The target was a DUF1971 domain-containing protein from Erythrobacteraceae, or possibly one domain of it: MVSGRPKALPDGTAPYRSLGPFGPSDLPSGLLRRHRLAEGVWGLLRLQAGRVVFVWEDGSEEREELTAPAELVVPPQVPHHLEVEGDFSIALTFHR

The starting binder was a nanobody of 124 residues: EVQLVESGGGLVRAGGSLRLSCAASLRLLSSRNVAVGWFRQDPGKEREFVAAIATSDGFTSYPDSVKGRFTISKDNARNAVYLQMNNLKPEDTAVYYCAVDKDGLMSPELFDYWGQGTQVTVSS

Residues are numbered sequentially along each chain. No experiments were used, and all structures and effects on binding are computational predictions.

The site comprised a target segment from Pro28 to Glu39, part helix and part loop, and nearby strands bearing Tyr16, Arg17, Phe94 and Arg96. In the binder's CDR3 loop, Leu105 and Leu110 lay against target Gly30 and its neighbours, while Glu109 and Asp112 formed salt bridges with target Arg36 and Arg33, respectively. From CDR2, Phe59 rested on target Tyr16 and Arg17. Each design was made from, and compared with, the best so far, called the incumbent.

When serine was put in place of Asp57 in the binder's CDR2, predicted affinity fell steeply. The aspartate had only grazed target Arg17, yet without it no reliable complex could be modelled. Longer-range attraction between the two charges may have mattered, but so light a contact did not explain so large a loss.

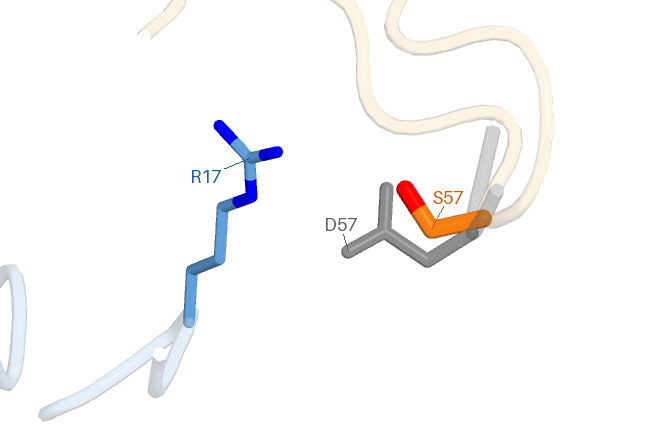
Serine (orange) in place of Asp57 (gray), laid onto the earlier design's pose, with target Arg17 (blue). The close-ups each come from a single predicted structure, whose polar contacts are dashed; the text counts only contacts that most of the models share.

The design with aspartate in place of Glu109 in CDR3 was predicted to associate more readily than the incumbent, and replaced it. Glutamate had lain against target His35 and Arg36 and formed a salt bridge with the latter. Aspartate, one methylene shorter, kept these contacts and added a hydrogen bond to the Arg36 backbone. Binder Pro108 also settled against that arginine, although binder Asp103 lost a hydrogen bond to target Ser29. The shorter acid probably let the two loops fit more closely.

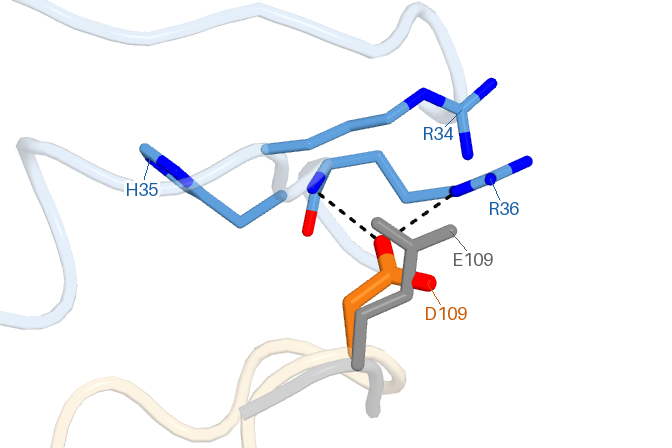
Aspartate in place of Glu109, with target Arg34, His35 and Arg36.

With leucine in place of Met106 in CDR3, the binder was expected to bind about as tightly as before. Methionine had only brushed target Arg17, whereas the branched leucine packed against it. The added contact brought no evident advantage, and methionine stayed.

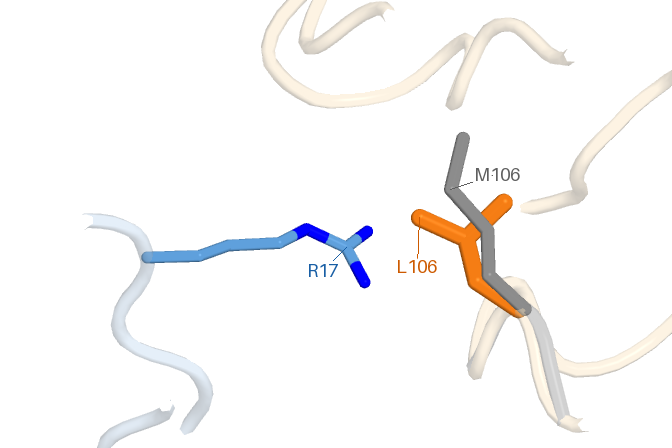
Leucine in place of Met106, with target Arg17.

Putting asparagine in place of Asp103 in CDR3 lowered predicted affinity sharply. The amide still rested on target Pro28, but the hydrogen bond to the backbone of target Gly30 disappeared, as did one from binder Lys102 to target Ser29. The two side chains are nearly the same shape, which suggested that the charged carboxylate was the better anchor at this short helix.

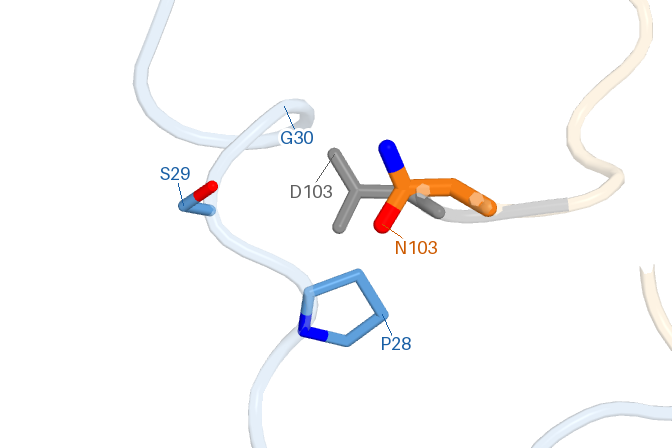
Asparagine in place of Asp103, with target Pro28, Ser29 and Gly30.

A design carrying histidine in place of Ser107 in CDR3 was computed to associate far less readily. Serine had made a hydrogen bond to the backbone of target Arg36, which histidine exchanged for packing against target Leu37 and Phe94. Elsewhere, binder Leu105 shifted its contacts, binder Pro108 left Arg36, and a salt bridge that the incumbent's Asp57 made with target Arg17 broke. The ring seemed to reach new surface only by disturbing the surrounding fit.

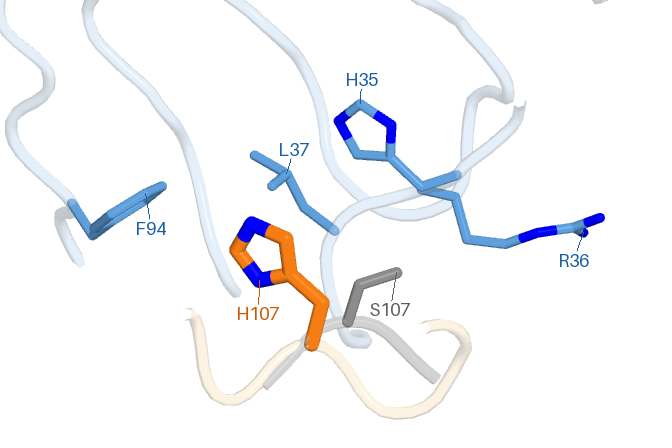
Histidine in place of Ser107, with target His35, Arg36, Leu37 and Phe94.

With phenylalanine in place of Leu110 in CDR3, binding was expected to be much weaker. Leucine had nestled against target Gly30 and His35, and the mutant could not be placed on the target with confidence. Both side chains are hydrophobic, so the likely difficulty was the size and flatness of the ring.

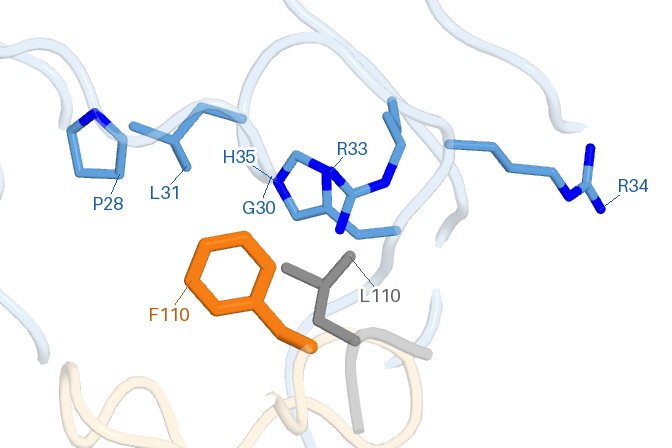
Phenylalanine in place of Leu110, with target Pro28, Gly30, Leu31, Arg33, Arg34 and His35.

When the binder received tyrosine in place of Asp57 and glutamate in place of Asp109, predicted affinity dropped greatly. The two aspartates had paired with target Arg17 and Arg36, respectively, and the double mutant had no dependable binding pose. One mutation removed a charge and the other undid an earlier gain. Both could have contributed, but their shares could not be separated.

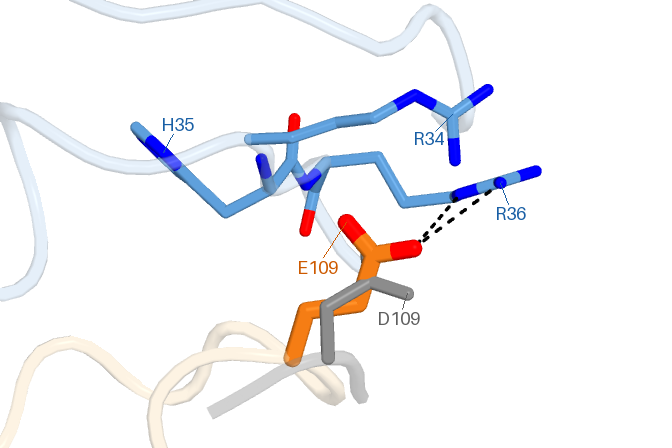
Glutamate in place of Asp109, with target Arg34, His35 and Arg36.

The design with asparagine in place of both Asp103 and Asp109 was predicted to associate less readily than the incumbent. Binder Asn109 kept target His35 and found the backbone of Arg34, but gave up its hold on Arg36, including the salt bridge. Binder Asn103 stayed on target Pro28 and hydrogen-bonded to the backbone of Ser29 and Gly30, while binder Lys102 again lost its bond to Ser29. Neutral hydrogen bonds apparently did not make up for the charges. Why the pair cost less than Asn103 alone was unclear, though that residue's backbone bonds may have helped.

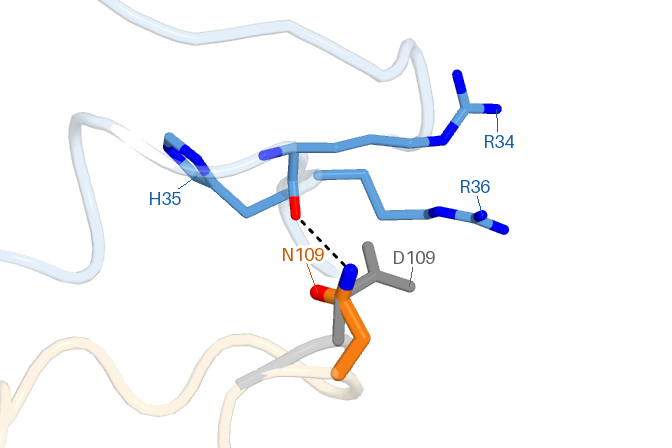
Asparagine in place of Asp109, with target Arg34, His35 and Arg36.

With arginine in place of Asp109, the binder was expected to bind far less tightly, and no convincing complex emerged. The mutation set a long, positive side chain where a short acid had paired with target Arg36. Repulsion was the natural explanation, perhaps compounded by crowding.

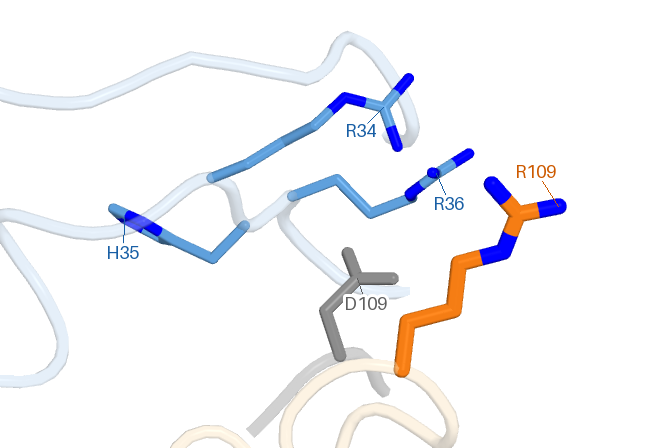
Arginine in place of Asp109, laid onto the earlier design's pose, with target Arg34, His35 and Arg36.

When lysine was put in place of the binder's Leu110, computed affinity fell heavily. Leucine had covered target Gly30 and His35, whereas the lysine design had no well-defined position on the target. A positive charge was probably ill suited to a nonpolar contact so near target Arg33 and Arg34.

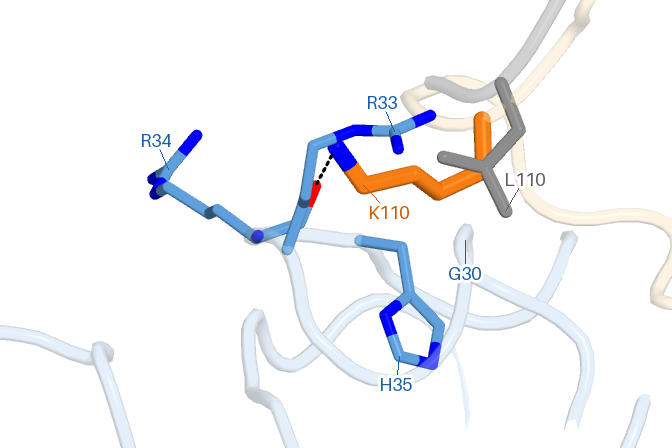
Lysine in place of Leu110, with target Gly30, Arg33, Arg34 and His35.

The design bearing isoleucine in place of Leu110 was predicted to associate less readily, though the penalty was smaller than for phenylalanine or lysine. Isoleucine touched the same target residues, Gly30 and His35, and the binder's framework Asp64 came near the like-charged target Glu39. The local contacts did not explain the loss, but the three replacements together suggested a preference for leucine's particular shape.

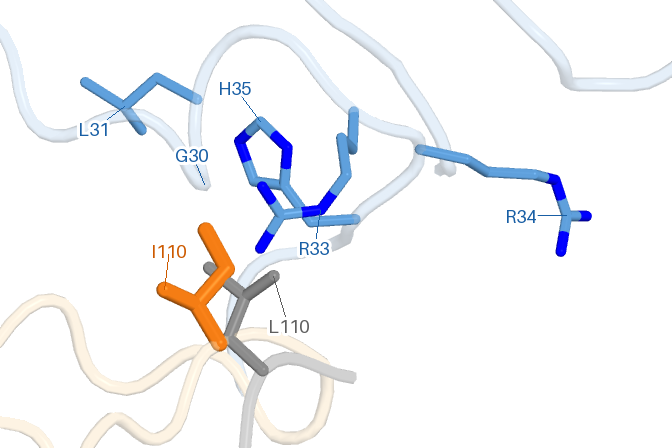
Isoleucine in place of Leu110, with target Gly30, Leu31, Arg33, Arg34 and His35.

With isoleucine in place of Val34 and methionine in place of Val36, both in CDR1, the binder was expected to bind more tightly, and this design became the incumbent. Neither position made lasting contact with the target before or after. However, binder Thr60 gained a backbone hydrogen bond to target Arg96, and binder Leu110 gained packing against target Arg33. Binder Asp64 again approached target Glu39, so that proximity did not rule out a gain. The larger side chains may have adjusted the binding loops from within, although neither mutation was tested alone.

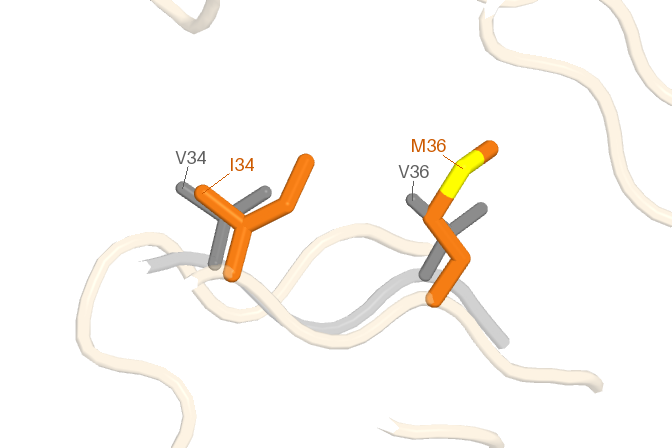
Isoleucine in place of Val34 and methionine in place of Val36, with no target residue near enough to draw.

Putting valine in place of Pro108 in CDR3 greatly reduced predicted affinity. In the new incumbent, proline lay against target Ala38, whereas valine merely skimmed target Arg36. Binder Phe59 also traded its contact with target Arg17 for one with Arg96. Proline restricts the backbone, and it may have held its neighbours Ser107 and Asp109 in position for hydrogen bonding.

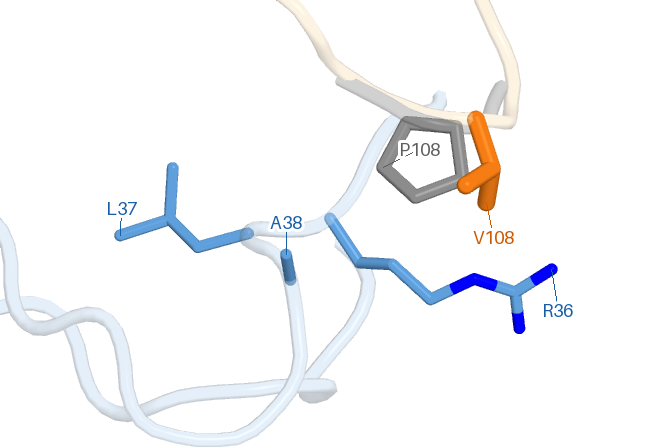
Valine in place of Pro108, with target Arg36, Leu37 and Ala38.

The design with leucine in place of the binder's Asp109 was computed to associate less readily. Leucine preserved the packing against target His35 and Arg36 but could supply neither the salt bridge nor the hydrogen bond to the backbone, and binder Ser107 lost contact with His35. Filling the space appeared to provide only part of what aspartate offered.

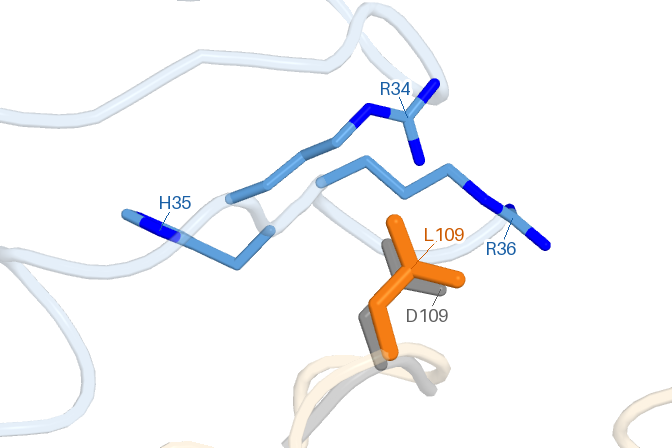
Leucine in place of Asp109, with target Arg34, His35 and Arg36.

With threonine in place of Phe59 in CDR2, the binder was expected to bind more tightly, and the mutation was carried forward. Threonine lay against target Tyr16 and Arg17 just as phenylalanine had, so the contacts left the gain unexplained. A small, partly polar side chain may simply have been easier to accommodate on this strand.

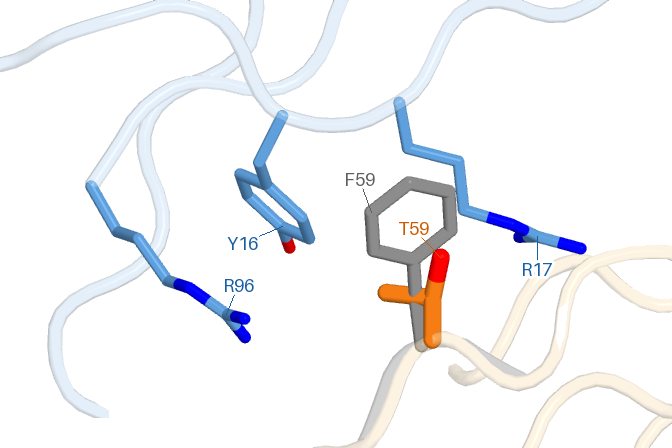
Threonine in place of Phe59, with target Tyr16, Arg17 and Arg96.

When isoleucine was put in place of Gly104 in CDR3, predicted affinity fell far below the incumbent's. The contacts did not account for this: the backbone hydrogen bond to target Arg17 survived, the new side chain packed against that arginine, and binder Lys102 no longer sat near the like-charged target Arg33. Glycine may have allowed a backbone conformation that a bulky, β-branched residue could adopt only under strain.

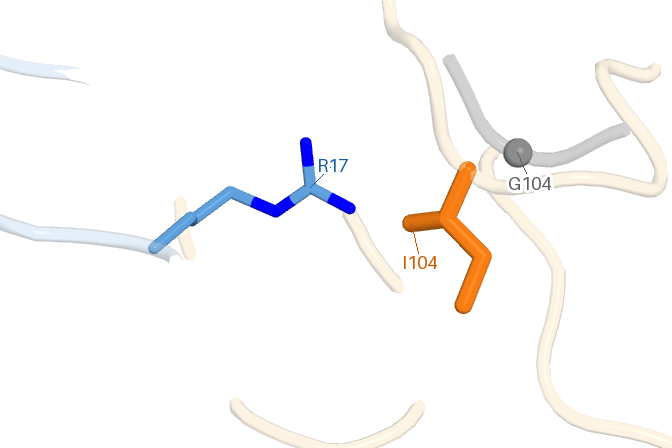
Isoleucine in place of Gly104, with target Arg17.

The best design overall combined isoleucine in place of Val34, methionine in place of Val36, threonine in place of Phe59 and aspartate in place of Glu109. It was predicted to bind far better than the starting nanobody, and its interface was modelled with confidence.

Its sequence was: EVQLVESGGGLVRAGGSLRLSCAASLRLLSSRNIAMGWFRQDPGKEREFVAAIATSDGTTSYPDSVKGRFTISKDNARNAVYLQMNNLKPEDTAVYYCAVDKDGLMSPDLFDYWGQGTQVTVSS

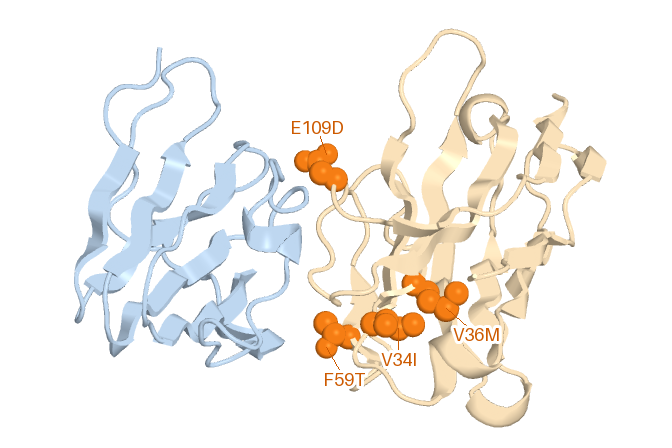
The final complex, with the target pale blue, the binder pale orange and the side chains that differ from the start as orange spheres.

Against this arginine-rich site, the predictions favored an acidic, closely fitted CDR3. Binder position 109 did best with aspartate, which engaged both the charge and the backbone of target Arg36. Aspartate was also preferred at binder position 103, beside target Gly30, and at position 57 in CDR2, near target Arg17. Binder Asp112 paired with target Arg33, and binder Leu105 covered target Pro28, Gly30 and Leu31, though neither was varied.

Among the other binder residues tried, the predictions favored leucine at 110, a small hydrogen-bonding serine at 107, and glycine at 104 and proline at 108, probably for the shape they gave the loop. Position 106 accepted methionine or leucine. Outside CDR3, threonine was preferred at 59, as was the pair Ile34 and Met36 away from the contact surface. The changes to avoid were removing the tested acids, placing positive charge at 109 or 110, replacing Pro108, and adding bulk at 104, 107 or 110, even where the larger side chain made new contacts.